Q: What is the target?

A: It is FlhC, a flagellar transcriptional regulator from Pseudoduganella rivuli. The sequence used may be one domain of the protein.

Q: The target sequence is: MAMSIGYVERHIRALILAKQCVEFGARVRTISFITGMSHADLNELFYAGEFRRRRGRAPDATDWLHRRANIIVRAEASVFASVFEKIFKAGFDPAETMVGAYRIYTGLCAQSPRISFDRAFDLACHLKGWWAHKQPSFALYPCPACNSLYVAALGDQTTGRIGCIFCNLVSRYEREKRLQNVFQVDGTPPD

The starting design, a 63-residue minibinder, is: DADEELKELVKKFAKSRGIDVSNIDEIFDKLVSKMPSHFSKDIEETGLTPEQLFVLLLIFLQQ

Folding the sequences together gives this model.
């Protein structure tokens, strides 16, 4: 049965994106959501036909990205989401946006990104209401103090003069630097 | 520059589905050149604020 050129290109594009997701360690179900490829095809092509054991329950941003979550995790999630929004606004489709944003995010975090691909995917689902989630439940908000974009659950945005997680981390660093300088009497260089 | 391993996977998959990919190099290069990876090479094009970039640096230095 003959296939159109458009069908061939769409299929090859899905395979290119799927390969990148595999490199990022994505769950098969996540790759299937992003690319539209079946579990059977993904297992045959990338896993030698073997069923891959899941690494526990799928992430849920309401659990790992709540208001009291680790501030570094919240900062990295907000950076991923900021890049995601920029790429999507530039006209890339959801699959290209997801894979491209994660690649940029991991590059920005150098060697030790704290957000796994599956967590980043779950966050994207919560931001847009795509794929595994049908309605948005998080949003990307501008900080009223520094204009940095940060992620919070709908309704949890900072109001008034309260700074965002980026403002708070900068202030924390400045306070720790001043305390380090005041009490450092022998000139030992900080690491 | 296409991943040769991925090209071989595409050829194997296409043969199993009866899809002709005789011009696979041209198709692959076209698709890869349009991906956001070119967009990401300029850190200023990410749209991150100075505060966000500084925090990323702090996180890196704590490694």

Where on the target is the site?

A: It is a broad, mostly helical surface with both nonpolar and charged side chains, including a short strand around the target's S148. None of these binders has been made or tested, so all structures and outcomes are computed. Each variant is built from the best design so far, the incumbent, and compared with it.

Q: Is predicted binding preserved, improved, or reduced following V to A at position 10 and K to R at position 34?

A: Improved, and this variant becomes the incumbent. The starting design cannot be placed reliably on the target, but this one can. A10, in the binder's first helix, grazes the target's L15, while R34, in the second, lies near the like-charged target R13. Alanine suits a helix better than valine, which may help, but these contacts hardly explain the gain.

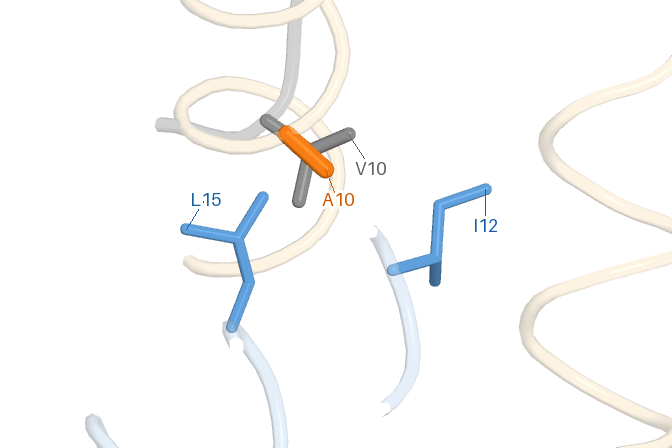
V to A at position 10 beside the target's I12 and L15, with the old side chain gray, the new one orange and target residues blue. Each close-up shows one of several predicted models, with close polar atoms joined by dashes; the discussion ignores those that don't recur across predictions.

Q: Consider A to E at position 2 and H to L at position 38. Do they raise, lower, or preserve predicted binding?

A: They lower it, so the incumbent stays. Neither A2, in the first helix, nor H38, in a loop, has a lasting target contact, yet the variant has no reliable placement. The contacts offer no explanation.

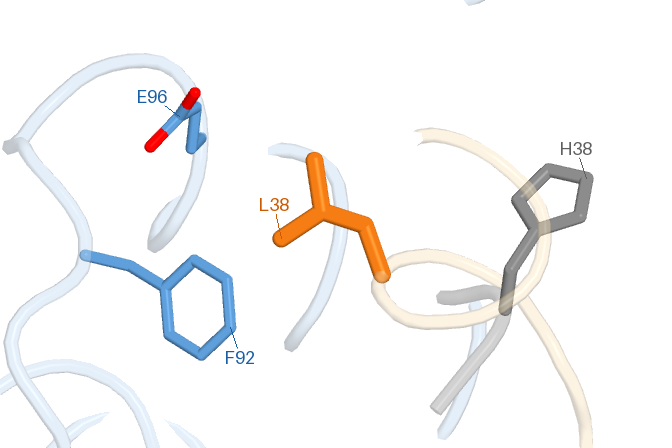
H to L at position 38, with the target's F92 and E96.

Q: With F to I at position 28, K to E at 30, R to H at 34 and Q to E at 62, is the variant predicted to bind more tightly than the incumbent?

A: No; predicted binding is weaker, and the pose becomes uncertain. In the incumbent's second helix, F28 rests on the target's I16, K30 forms a salt bridge with target E9, and R34 is near target R13. Q62, in the third helix, touches target F183. Reversing the charge opposite E9 is a plausible cause, though four changes share the result.

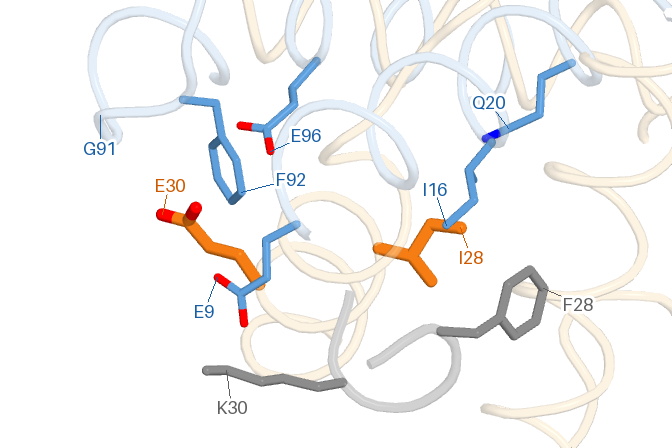
F to I at position 28 and K to E at 30, laid onto the earlier design's pose, with target residues including E9 and I16.

Q: Is predicted binding preserved, improved, or reduced following I to V at position 43, E to L at 45, T to I at 49 and L to M at 61?

A: Reduced, with no dependable pose. In the incumbent's loop before the third helix, I43 meets the target's L108, E45 brushes target K86, and T49 hydrogen-bonds to target S148. L61, in that helix, just reaches target L179. Isoleucine lacks threonine's hydroxyl, so losing that hydrogen bond may contribute.

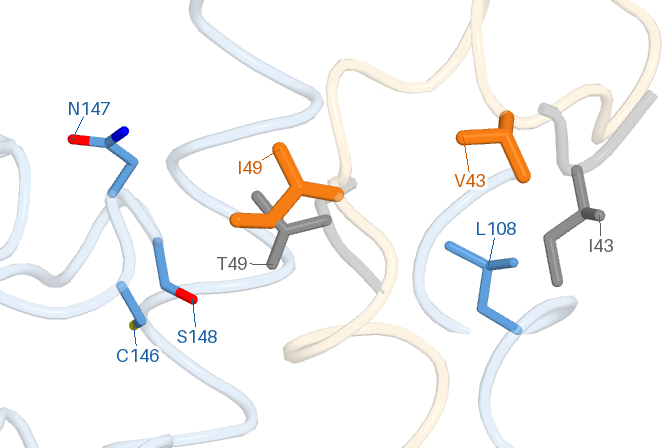
T to I at position 49 and I to V at 43, with target residues including L108 and S148.

Q: Consider L to E at position 48 and F to Y at position 54. Do they raise, lower, or preserve predicted binding?

A: They lower it sharply, leaving the placement unresolved. The incumbent's loop residue L48 lies against the target's V79, and F54, in the third helix, against target V170 and Y173. Both changes bring polarity to nonpolar contacts, and burying a glutamate would probably be especially costly.

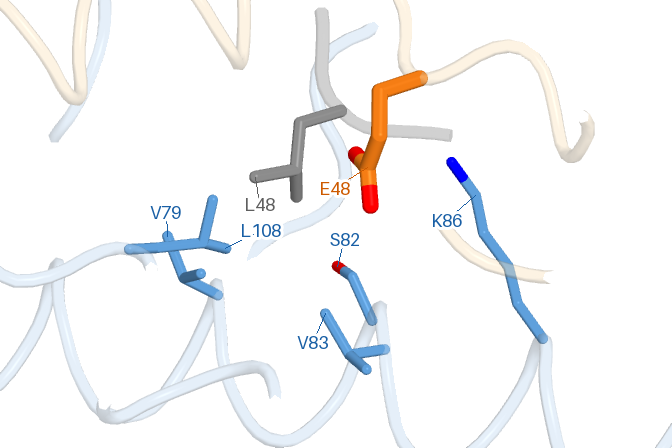
L to E at position 48, with target residues including V79, V83 and L108.

Q: With I to L at position 59 and Q to L at position 62, is predicted binding tighter than the incumbent's?

A: No; it is predicted to be weaker, without a trustworthy pose. Late in the incumbent's third helix, I59 contacts the target's I72 and F183, and Q62 also meets F183. Leucine seems chemically suited to such neighbors, so the contacts leave the loss unexplained.

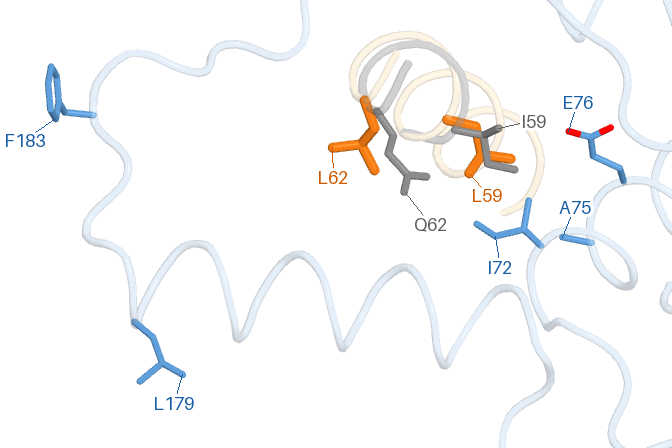
I to L at position 59 and Q to L at 62, with target residues including I72 and F183.

Q: Is predicted binding preserved, improved, or reduced following A to P at position 10 and L to F at position 48?

A: Reduced, and the variant finds no clear position. The incumbent's A10 skims the target's L15, and L48 sits on target V79. Proline may disrupt the first helix, or phenylalanine may crowd the space leucine fills.

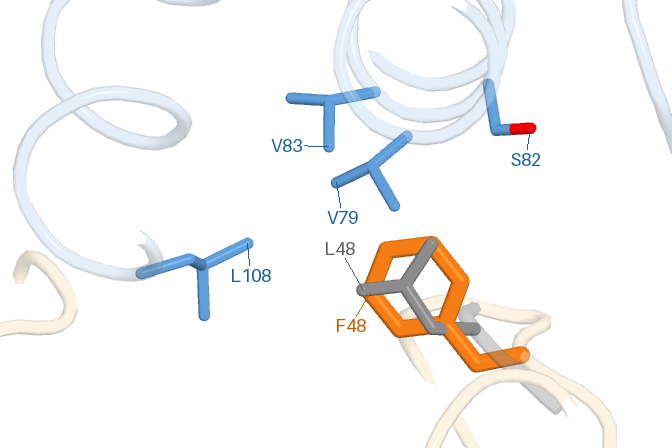
L to F at position 48, with the target's V79, S82, V83 and L108.

Q: Consider R to F at position 34 and L to F at position 61. Do they raise, lower, or preserve predicted binding?

A: They lower it, and the pose is in doubt. The variant removes a positive charge near the target's R13 and enlarges a residue that scarcely meets target L179. Neither old contact looks valuable, so the reason is unclear.

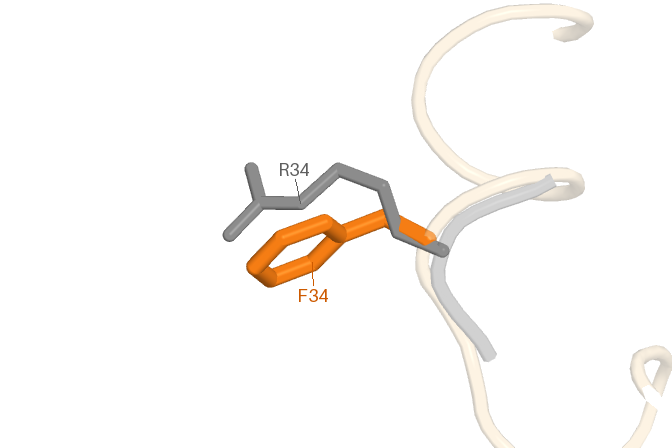
R to F at position 34, with no target residue close enough to be drawn.

Q: With G to N at position 47 and F to Y at position 54, is predicted binding tighter than the incumbent's?

A: No, predicted binding is essentially unchanged, so the incumbent stays. Loop residue G47 only grazes the target's K86, whereas N47 leans on it and hydrogen-bonds to the backbone of target S82. Y54 keeps phenylalanine's contacts and adds a hydrogen bond to target E174. However, the binder's Q52 loses its hydrogen bond to S82, so gains and losses may cancel. Since tyrosine is tolerated here, glutamate at 48 becomes the likelier cause of the earlier sharp drop.

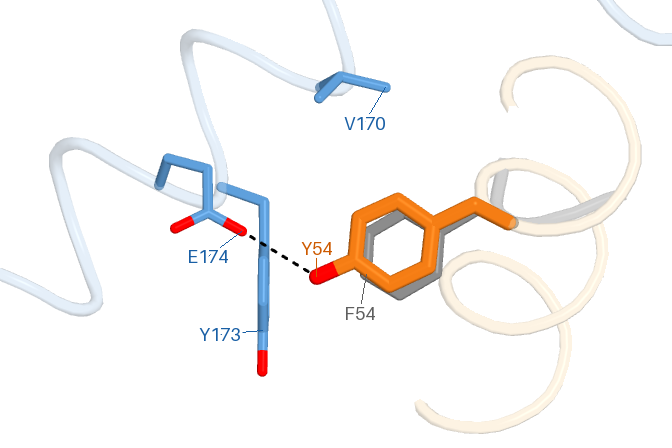
F to Y at position 54, with the target's V170, Y173 and E174.

Q: Is predicted binding preserved, improved, or reduced following L to F at position 6 and Q to N at position 52?

A: Greatly reduced, with no credible placement. In the incumbent's first helix, L6 nestles against the target's L15, I16 and K19. Q52, in the third, hydrogen-bonds to target S82 and the backbone of L149 while touching S148 and F166. Phenylalanine may be too bulky for the first spot, and asparagine too short to span the second.

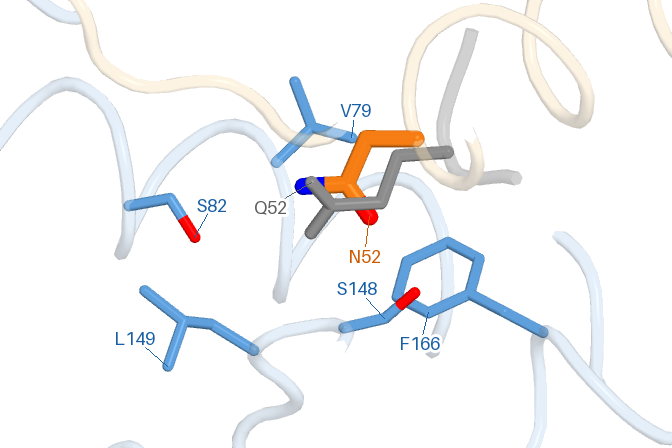
Q to N at position 52, with target residues including S82, L149 and F166.

Q: Consider F to Y at position 13, I to A at 19, K to R at 30 and K to W at 41. Do they raise, lower, or preserve predicted binding?

A: They raise it, and all four carry forward. In a binder loop, K41 has no stable partner, but W41 settles against the target's I87 and I104, a nonpolar patch suited to a large ring. Y13, in the first helix, still meets target H11, and R30 retains the salt bridge to target E9. Loop residue A19 touches target V8 more lightly than isoleucine does. The binder's S37 also gains a hydrogen bond to target Q20. Tryptophan is an appealing explanation, but no variant isolates it.

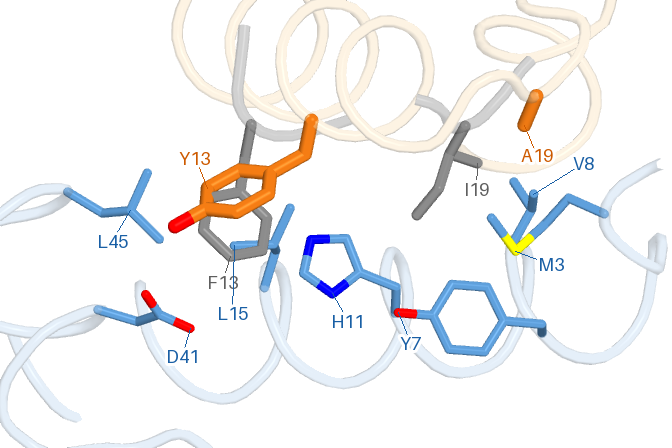
F to Y at position 13 and I to A at 19, with target residues including M3, V8 and H11.

Q: With R to K at position 17 and E to W at position 51, is predicted binding tighter than the incumbent's?

A: Yes, it is predicted to bind more tightly and takes over as incumbent. In the first helix, R17 touches the target's M3, whereas K17 lies along target Y7 and H11 and forms a salt bridge with D41. In the third, W51 keeps glutamate's contacts with target C146 and V170 and adds F166. Better charge pairing and nonpolar coverage may both help, despite some lost contacts farther along the third helix.

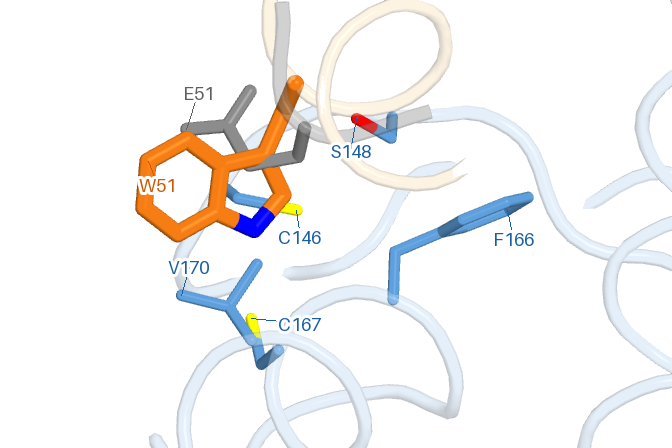
E to W at position 51, with target residues including C146, F166 and V170.

Q: Is predicted binding preserved, improved, or reduced following A to E at position 2 and L to V at position 61?

A: Improved, and both changes are kept. Unlike the uninvolved A2, E2 approaches the target's E23, a like charge, and V61 gives up leucine's contact with target L179. The binder's F54 regains target Y173, but other contacts disappear, so the interface does not readily account for the gain.

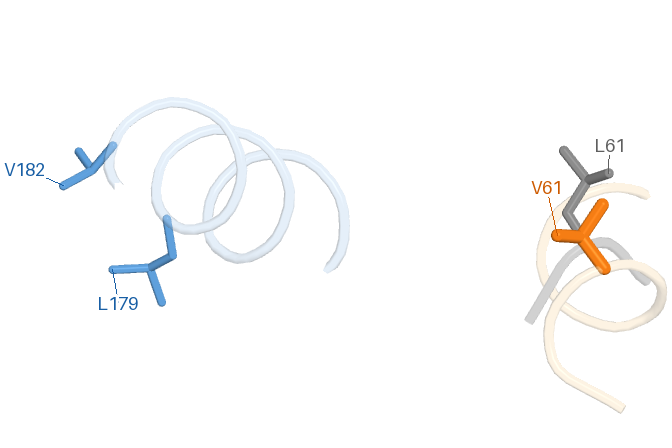
L to V at position 61, with the target's L179 and V182.

Q: Consider L to E at position 31, P to I at 36, Q to M at 52 and L to V at 58. Do they raise, lower, or preserve predicted binding?

A: They lower it. In the second helix, L31 covers the target's I12, R13 and I16; E31 forms a salt bridge with R13 but loses I16 and nears the negative E9. Loop residue P36 fits against target I87, F92 and E96, all of which I36 abandons. M52 stays in contact but cannot make glutamine's hydrogen bonds, while V58, in the third helix, still meets target Y173. The new salt bridge apparently cannot offset these losses.

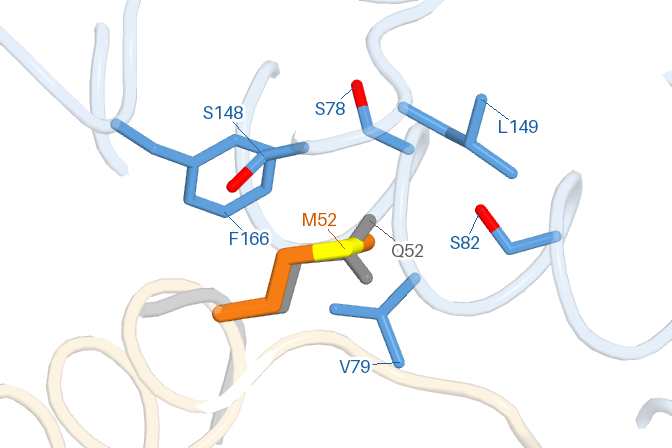
Q to M at position 52, with target residues including S82, L149 and F166.

Q: With H to L at position 38 and F to Y at position 54, is predicted binding tighter than the incumbent's?

A: No; predicted binding is much weaker. H38 now brushes the target's I16 and Q20, whereas L38 moves to target F92 and G100, and the binder's V32, M35 and F39 lose contacts. Y54 hydrogen-bonds to target E174 but leaves Y173. Both variants carrying L38 fare worse, while the change at its earlier partner position, 2, is now in the incumbent. That suggests leucine disturbs this loop, although tyrosine may contribute.

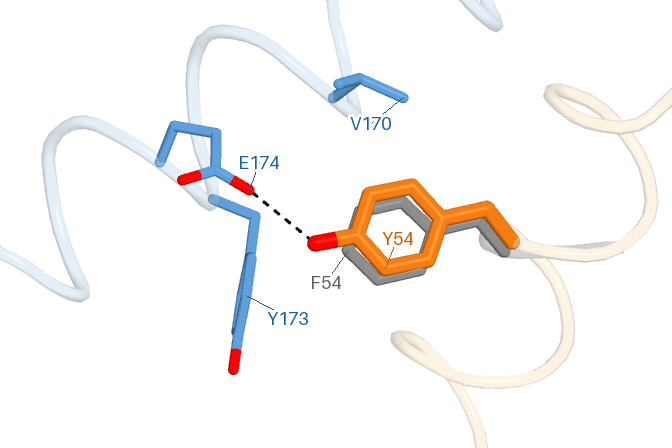
F to Y at position 54, with the target's V170, Y173 and E174.

Q: Is predicted binding preserved, improved, or reduced following K to W at position 17 and P to F at position 36?

A: Greatly reduced. W17 keeps the target's Y7 and H11 and adds V8, but forfeits the salt bridge to D41. F36 leaves proline's patch for target I16 and Q20. As in the variant with I36, the binder's S37 loses its hydrogen bond to Q20, hinting that proline holds this loop in shape.

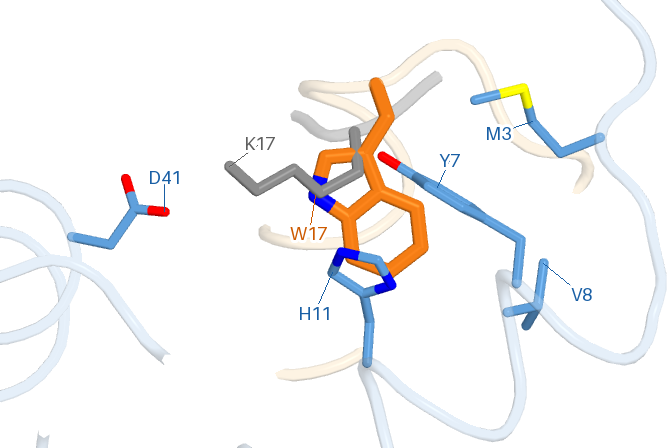
K to W at position 17, with target residues including Y7, H11 and D41.

Q: Which design is best overall?

A: The incumbent that emerges from the changes at positions 2 and 61. It has a confident modelled interface and far better predicted binding than the start, and carries E2, A10, Y13, K17, A19, R30, R34, W41, W51 and V61.

Its sequence is: DEDEELKELAKKYAKSKGADVSNIDEIFDRLVSRMPSHFSWDIEETGLTPWQLFVLLLIFVQQ

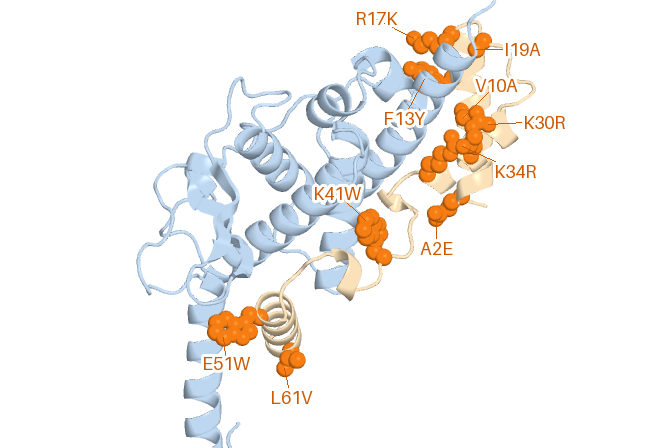
The whole final complex, with the target pale blue, the binder pale orange and side chains that differ from the start as orange spheres.

Q: What does this target want from a binder?

A: Changes always come in groups, so individual preferences are inferences. The predictions favor nonpolar binder residues at 6, 28 and 31 around the target's I16, and leucine at 48 against target V79. They favor aromatic rings at 13 by target H11, at 41 over I87 and I104, and at 51 and 54 around V170.

Among polar contacts, they favor positive charges at binder positions 17 and 30, opposite the target's D41 and E9. They also favor threonine at 49 for target S148 and glutamine at 52 for target S82 and L149. Proline at 36 and histidine at 38 appear to support the loop in which the binder's S37 reaches target Q20.

The predictions argue against acidic residues at binder positions 30, 31 and 48, proline in the first helix, and added bulk at 6, 36 or 48. They also disfavor trading a salt bridge or well-placed hydrogen bonds for more nonpolar contact.